User: A single histidine stands at the edge of a site on a bacterial SnoaL-like domain-containing protein, beside an arginine-bearing loop and a partly hydrophobic sheet. A 93-residue minibinder is modelled against that site.

Target: MSEPLVVALSKRQLEAYNRADLDAFCACYHADVMVLDHEGTCTTRGMDAFRERYRTMFDAHRDVHGRVDERIVLGEHVVELEHWSRVRKDTGERVSGTVVVRYTEQDGLIRIAEFLRPRG

Starting binder: QEEEEELEAEELEEEIEYLREQLRDILRYLRELKRQQPRENRRKVRRFIRKVIEVMAEELEELLERAEEAEGEDEDEEDAYFRGGGFFFLRKQ

The two are predicted to dock like this:
Amino acid sequence: MSEPLVVALSKRQLEAYNRADLDAFCACYHADVMVLDHEGTCTTRGMDAFRERYRTMFDAHRDVHGRVDERIVLGEHVVELEHWSRVRKDTGERVSGTVVVRYTEQDGLIRIAEFLRPRG
Amino acid sequence: QEEEEELEAEELEEEIEYLREQLRDILRYLRELKRQQPRENRRKVRRFIRKVIEVMAEELEELLERAEEAEGEDEDEEDAYFRGGGFFFLRKQ
Repeated sequence: MSEPLVVALSKRQLEAYNRADLDAFCACYHADVMVLDHEGTCTTRGMDAFRERYRTMFDAHRDVHGRVDERIVLGEHVVELEHWSRVRKDTGERVSGTVVVRYTEQDGLIRIAEFLRPRG
Repeated sequence: QEEEEELEAEELEEEIEYLREQLRDILRYLRELKRQQPRENRRKVRRFIRKVIEVMAEELEELLERAEEAEGEDEDEEDAYFRGGGFFFLRKQ
């Protein structure tokens, strides 16, 4: 009946992402967060690196927007098809893409974000 | 100029093959996820799979188009040549 926690976290981080609210965004993530690429390689580990990754992205862009088109839930995991769009501040160019991401909840927060295909 | 073009085409072919492998792997994962879902969720998983395929097919088409541009070939140049040379004059109606 109630919404799984991992889904609530995914929605909350997306709402923060769409406001470019770095603090609210990072608050959805575990202190030991890992970002994995499609081969399982950890590309970002821990809150300091995670915060810096998104701080850099938010500083370089405006009109940052993400949308979840489809969502599948399995226990503490959620797999999402997301569309993202943003404008590069240095060129004014709008760039966009689609990602398949799996979020894993642990200890009440998102512990693992896996990009199940490249080109995030 | 020619070396640069060959390197770009080779890089695009590698990217195309990589995308095909990714599609294969993610579809295998999603089919297993579908198997684990309750029956009422299987329509959602099928829709998810279809949308992933649509997105990746568009990316593959883009890579193929770029690969053709890197090769510099024009498949329909013979028809365009006729139109450019003599047939523009006749089409002026």

How do they meet?

Advisor: The binder's first helix runs from target His38 and Pro118 across Leu116 to Leu74. Its second helix lies over target Ile72, Leu81 and Thr98, with salt bridges to Glu70 and Arg117. All structures and effects here are computed, and none is confirmed by experiment.

User: The first trial is p.Phe48Trp. Binder Phe48 rests against target Glu70, Ile72, Val79, Glu80, Leu81 and Val100. What happens?

Advisor: Predicted affinity decreases sharply, and the starting design remains the current lead. The variant cannot be placed reliably on the target. A phenyl ring probably fills this patch already, leaving little room for the larger indole.

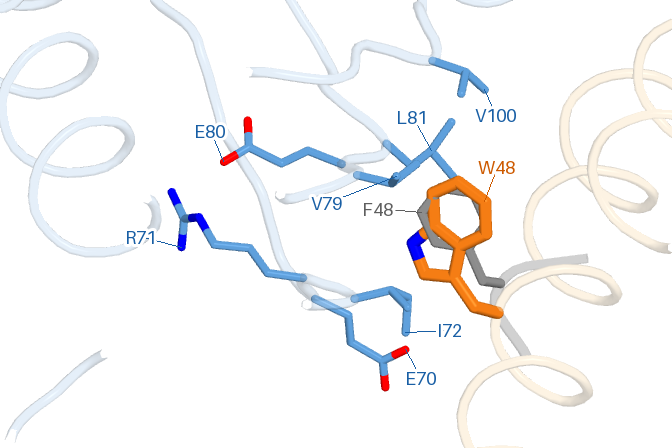
The p.Phe48Trp substitution near target Ile72, Val79, Leu81 and Val100, with the old side chain gray, the new one orange and target residues blue. Here and below, any dashes link polar atoms that lie close in one sampled model; the discussion ignores those that don't recur across predictions.

User: What about p.Leu33Tyr with p.Gln37His? Leu33, in the first helix, touches target Ile72 and Leu74. Gln37, in the following loop, touches Ile72 and hydrogen-bonds to the Val73 backbone.

Advisor: The pair is disfavored by the calculation and dropped. No dependable binding arrangement emerges. Either ring might fit poorly against these aliphatic residues, but their effects cannot be separated.

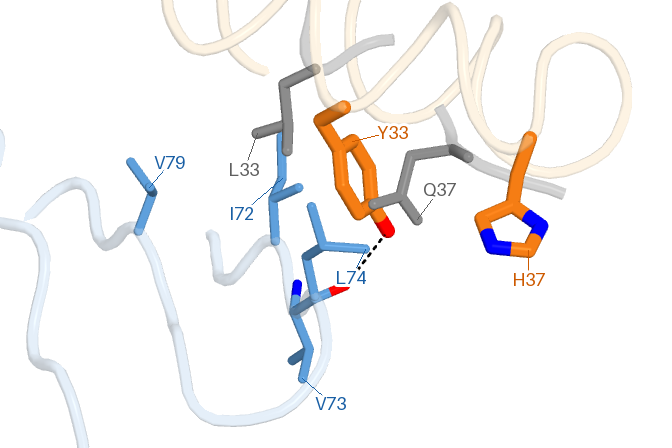
The p.Leu33Tyr and p.Gln37His substitutions near target Ile72, Val73 and Leu74.

User: Next come p.Tyr18Phe and p.Gln93Asp. Tyr18, in the first helix, hydrogen-bonds to target His38 and lies against it and Pro118. The terminal Gln93 has no stable contact.

Advisor: This variant comes out ahead in the prediction and becomes the current lead. The binder shifts, with neither new residue holding the target steadily. Binder Tyr29 leaves target Val79, and Gln37 loses its backbone hydrogen bond. These contacts do not explain the gain.

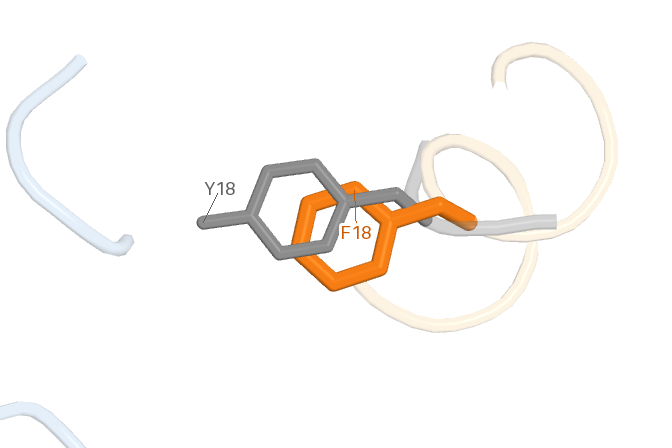
The p.Tyr18Phe substitution, with the old binder overlaid on the new pose.

User: And p.Met56Lys? Met56, in the second helix, leans on target Arg117.

Advisor: Predicted affinity increases, so Lys56 joins the current lead. It hydrogen-bonds to both the side chain and backbone of target Thr98. The binder repositions, and target Arg117 trades its salt bridge with Glu59 for one with Glu21. Binder Gln22 leaves Pro118 and bonds to the Arg117 backbone, while binder Arg24 brings a like charge close. Lysine's amino group, a donor that methionine lacks, plausibly anchors this arrangement.

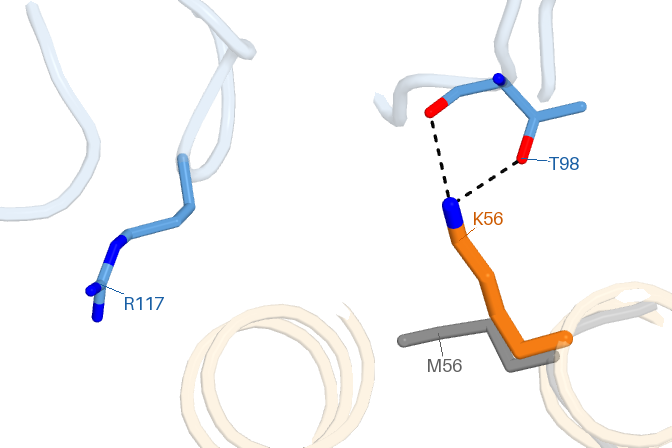
The p.Met56Lys substitution near target Thr98 and Arg117.

User: Consider p.Val45Lys with p.Lys51His, both in the second helix. Val45 touches target Ile72 and Leu74, and Lys51 lies against Glu70.

Advisor: The result is expected to be a much weaker binder and is discarded. Its placement is uncertain. Putting a charge on a hydrophobic patch could be costly, as could removing one beside a glutamate.

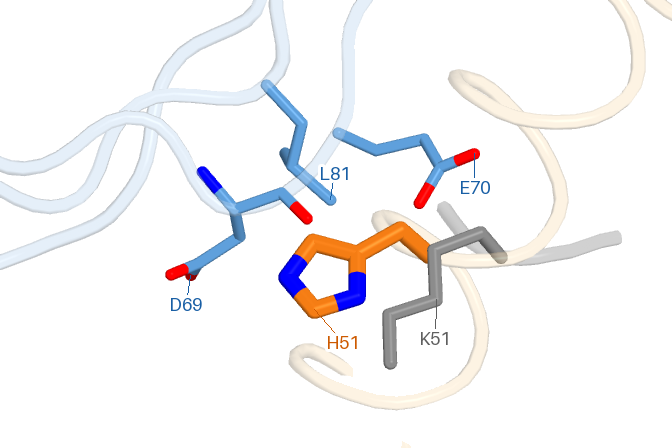
The p.Lys51His substitution near target Asp69, Glu70 and Leu81, with the variant overlaid on the earlier pose.

User: How do p.Glu15Lys and p.Lys44Arg fare? In the current lead, Glu15 of the first helix forms a salt bridge with target Arg119, and Lys44 of the second only grazes Ile72 and Val73.

Advisor: They come out far behind in the prediction and are not kept. Neither new residue keeps a stable contact. The binder moves, separating Phe18 from target Arg119, and Glu21 and Gln22 from Arg117. Charge reversal opposite an arginine is a likely cause, though Arg44 may contribute.

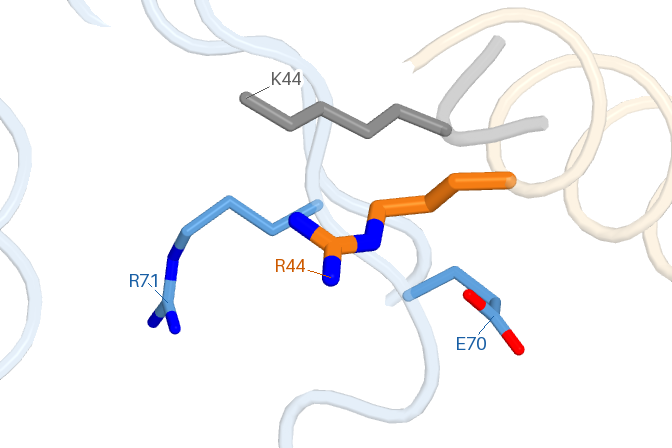
The p.Lys44Arg substitution near target Glu70 and Arg71, with the old binder overlaid on the new pose.

User: Take p.Glu15Tyr with p.Lys51Val, replacing the residues that meet target Arg119 and Glu70, respectively.

Advisor: The combination is predicted to be strongly deleterious, so the current lead stands. Val51 still touches Glu70, but Tyr15 finds no lasting partner. In the shifted complex, binder Leu90 reaches target Trp84, and Glu21 loses its salt bridge to Arg117. Both substitutions remove a charge complementary to the target, so either could matter.

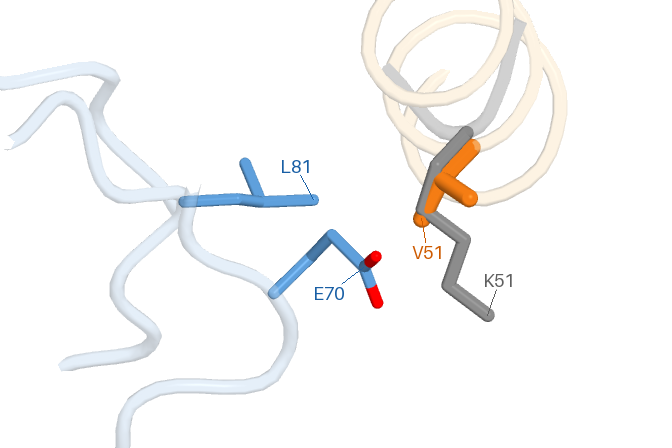
The p.Lys51Val substitution near target Glu70 and Leu81.

User: What of p.Glu15Ala with p.Tyr29His? Glu15 pairs with target Arg119, while Tyr29, further along that helix, hydrogen-bonds to Arg102 and Glu114 and covers Leu116.

Advisor: Predicted affinity decreases steeply, and both are set aside. His29 retains Leu116 but neither hydrogen bond, perhaps because it is shorter. Ala15 makes no steady contact, and as the binder shifts, Phe18, Glu21 and Gln22 lose interactions with the target's arginine loop. The cost cannot be assigned to one substitution.

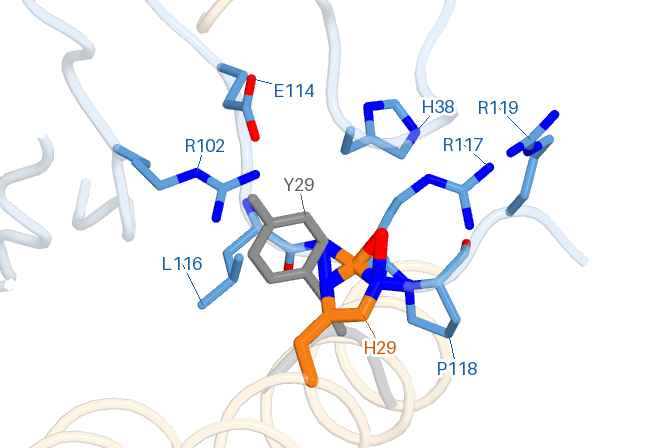
The p.Tyr29His substitution near target His38, Arg102, Glu114 and Leu116.

User: Suppose p.Glu15Asp accompanies p.Phe48Trp, altering the partner of target Arg119 and the ring on the Ile72, Val79 and Leu81 patch.

Advisor: The calculation heavily disfavors this variant, which is dropped. It has no reliable docked position. Trp48 alone does similar predicted damage in the starting design, so this says little about the shorter acid at position 15.

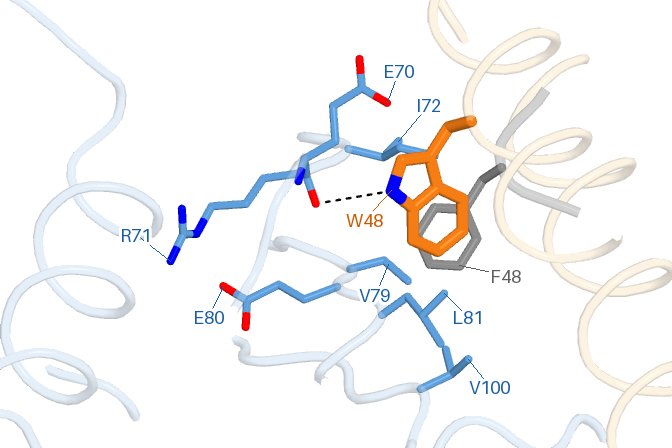
The p.Phe48Trp substitution near target Ile72, Val79, Leu81 and Val100.

User: What does p.Leu90Ala do? Leu90 is in the binder's tail, with no stable target contact in the current lead.

Advisor: It comes out behind in the prediction, leaving the current lead unchanged. Ala90 has no steady contact either. The binder shifts and its Arg24 moves away from target Arg117, which does not account for the decline.

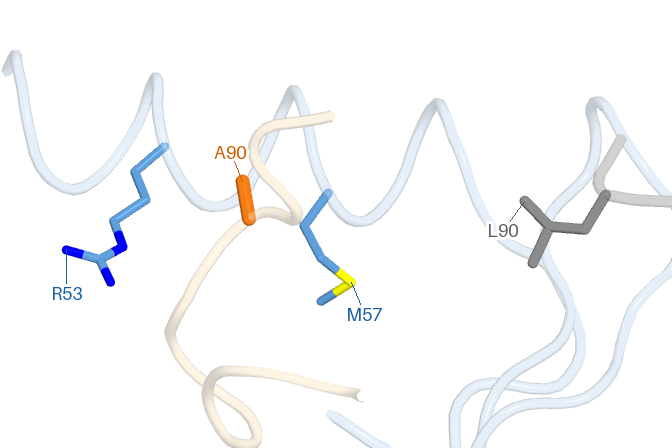
The p.Leu90Ala substitution near target Arg53 and Met57, with the old binder overlaid on the new pose.

User: And p.Val52Met? Val52, in the second helix, sits against target Leu81 and Val100.

Advisor: A far weaker binder is expected, so valine stays. Met52 keeps Leu81 but loses Val100. Binder Arg47 and Lys51 gain contacts with target Glu70 and Leu81, respectively, while Asp25 slips off His38 and Tyr29 loses its bond to Glu114. The longer side chain may unseat the helices from the sheet.

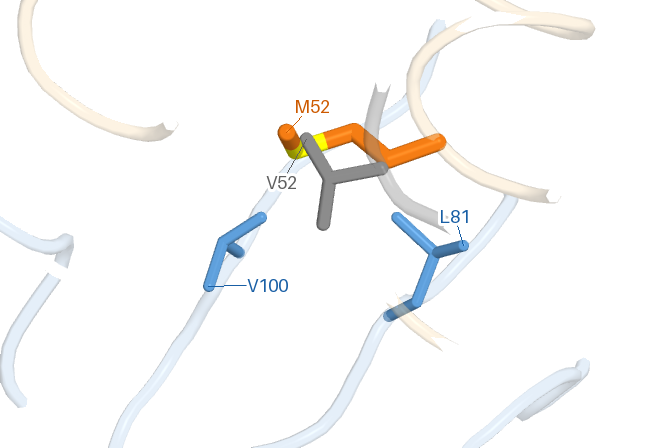
The p.Val52Met substitution near target Leu81 and Val100.

User: Now p.Val45Ile with p.Leu90Ala. Val45 contacts target Ile72 and Leu74, and Leu90 has no regular partner.

Advisor: The pair is favored by the calculation and becomes the current lead. Ile45 touches only Ile72, and Ala90 stays free. Binder Lys44 gains a hydrogen bond to the target Val73 backbone, and Asp25 settles against Arg117. Since Ala90 alone is disfavored, the gain points to isoleucine, whose extra carbon may improve the hydrophobic fit.

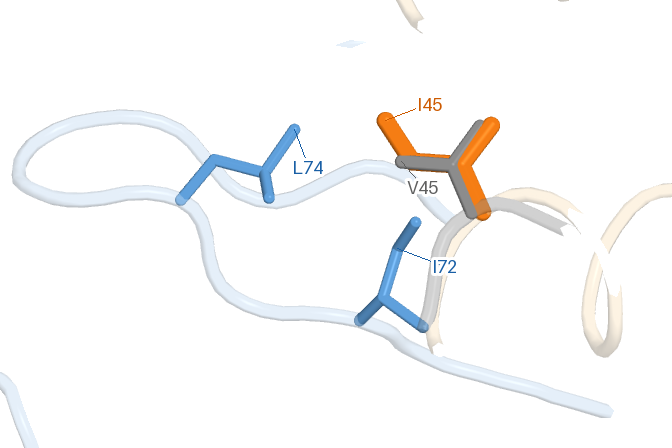
The p.Val45Ile substitution near target Ile72 and Leu74.

User: How about p.Gln22Asp with p.Gly86His? Gln22, in the first helix, lies along target Arg117 and hydrogen-bonds to its backbone. Gly86, in the tail, has no stable contact.

Advisor: Predicted affinity decreases greatly, and neither is retained. Asp22 touches target Pro118 instead, while His86 stays unengaged. Binder Glu15 and Phe18 both lose Arg119. Aspartate is shorter and lacks glutamine's amide donor, which may loosen the hold on this loop.

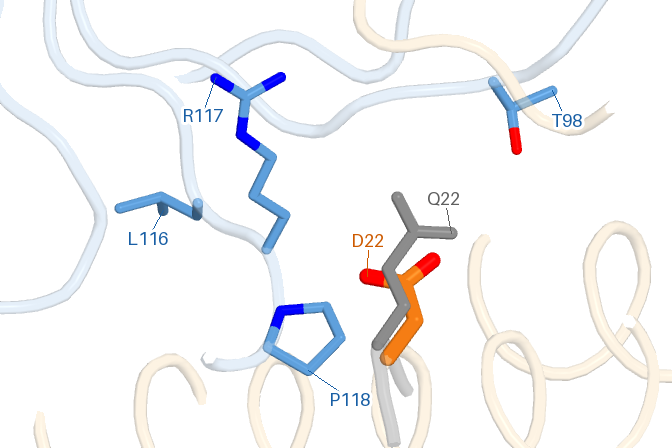
The p.Gln22Asp substitution near target Leu116, Arg117 and Pro118.

User: What follows from p.Arg83Ser, at a tail position without a steady target contact?

Advisor: It is predicted to be neutral, and the current lead keeps Arg83. Serine also makes no lasting contact, consistent with a position outside the interface.

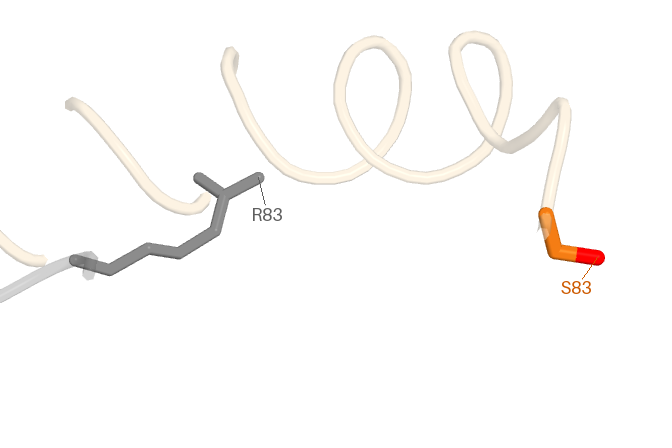
The p.Arg83Ser substitution, with the old binder overlaid on the new pose.

User: And p.Ile26Val? Ile26, in the first helix, rests on target Val100 and Leu116.

Advisor: This is predicted to be deleterious, so isoleucine stays. Val26 touches the same residues, and binder Lys51 gains target Leu81, but the hydrogen bonds from Tyr29 to Glu114 and from Lys44 to Val73 disappear. The smaller side chain probably fills the space less well.

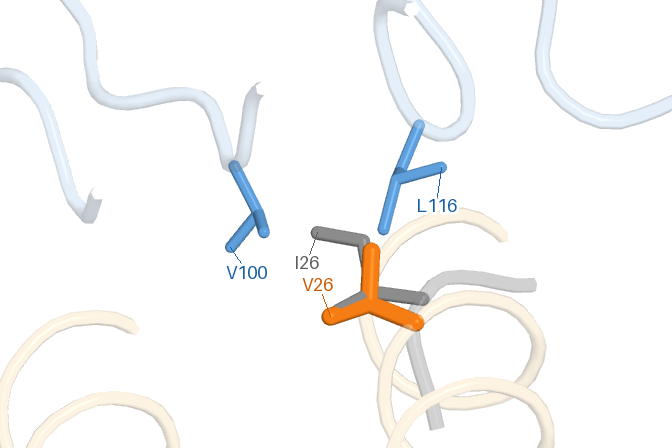
The p.Ile26Val substitution near target Val100 and Leu116.

User: Another trial combines p.Gln22Asp with p.Arg91Pro. Gln22 holds the target Arg117 backbone, and Arg91, in the tail, has no stable partner.

Advisor: It falls far behind in the prediction and is discarded. Asp22 again meets Pro118, and Pro91 remains free. The binder shifts, breaking the Glu15 salt bridge to target Arg119 and the Asp25 packing against Arg117. Similar losses with different tail substitutions implicate Asp22, although it is never tested alone.

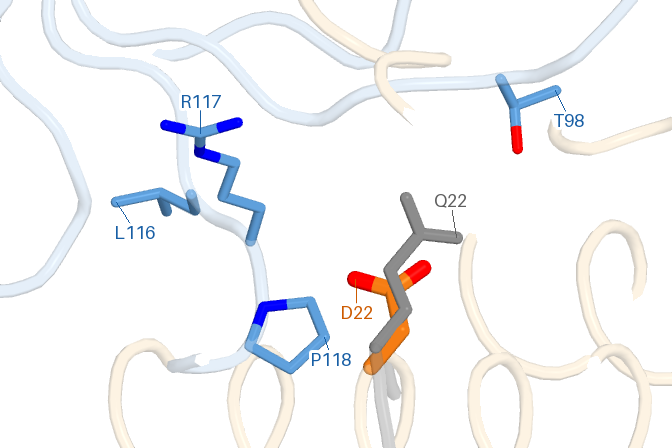
The p.Gln22Asp substitution near target Leu116, Arg117 and Pro118.

User: What about p.Phe88Tyr with p.Phe89Asn? Neither tail phenylalanine touches the target consistently.

Advisor: Predicted affinity is essentially unchanged, and the current lead stands. Neither replacement engages the target steadily, which probably explains the indifference.

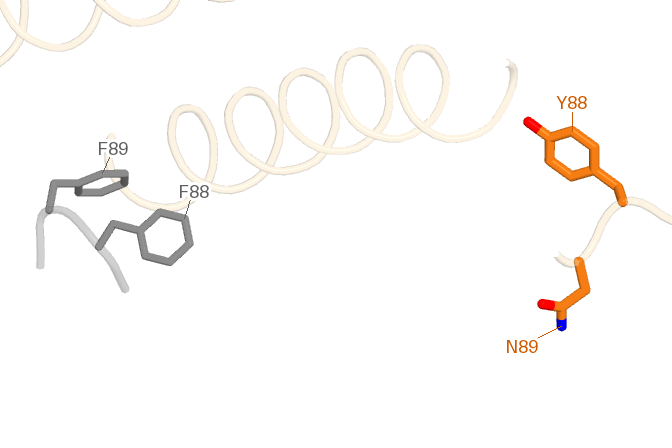
The p.Phe88Tyr and p.Phe89Asn substitutions, with the old binder overlaid on the new pose.

User: Which design is best overall?

Advisor: The one carrying p.Tyr18Phe, p.Val45Ile, p.Met56Lys, p.Leu90Ala and p.Gln93Asp. Its interface is modelled with confidence, and it is expected to be a much stronger binder than the starting design.

Final binder: QEEEEELEAEELEEEIEFLREQLRDILRYLRELKRQQPRENRRKIRRFIRKVIEVKAEELEELLERAEEAEGEDEDEEDAYFRGGGFFFARKD

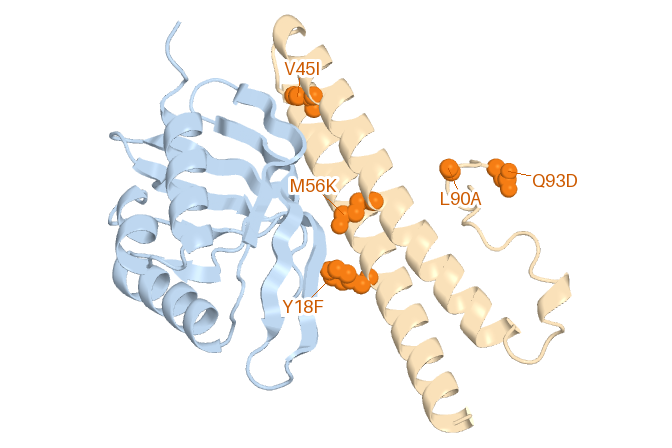
The final complex, with the target pale blue, the binder pale orange and side chains that differ from the start as orange spheres.

User: What does this target want from a binder?

Advisor: The predictions favor closely fitted hydrophobic side chains over the sheet: binder Phe48 on the patch around target Val79, Val52 on Leu81 and Val100, Ile26 on Val100 and Leu116, and Ile45 on Ile72. Size matters in both directions, since Trp48, Met52 and Val26 are all disfavored.

Around that core, they favor polar groups that reach specific partners, most clearly binder Lys56 at target Thr98. The best design also places Tyr29 at Arg102 and Glu114, Gln22 at the Arg117 backbone, and the acids Glu15, Glu21 and Asp25 opposite Arg119 and Arg117, with Asp25 also bonding to His38.

On the evidence of paired substitutions only, the predictions advise against replacing Glu15, Tyr29 or Lys51, putting aspartate at 22 or lysine at 45, or adding rings at 33 and 37. The tail offers no steady contact to build on.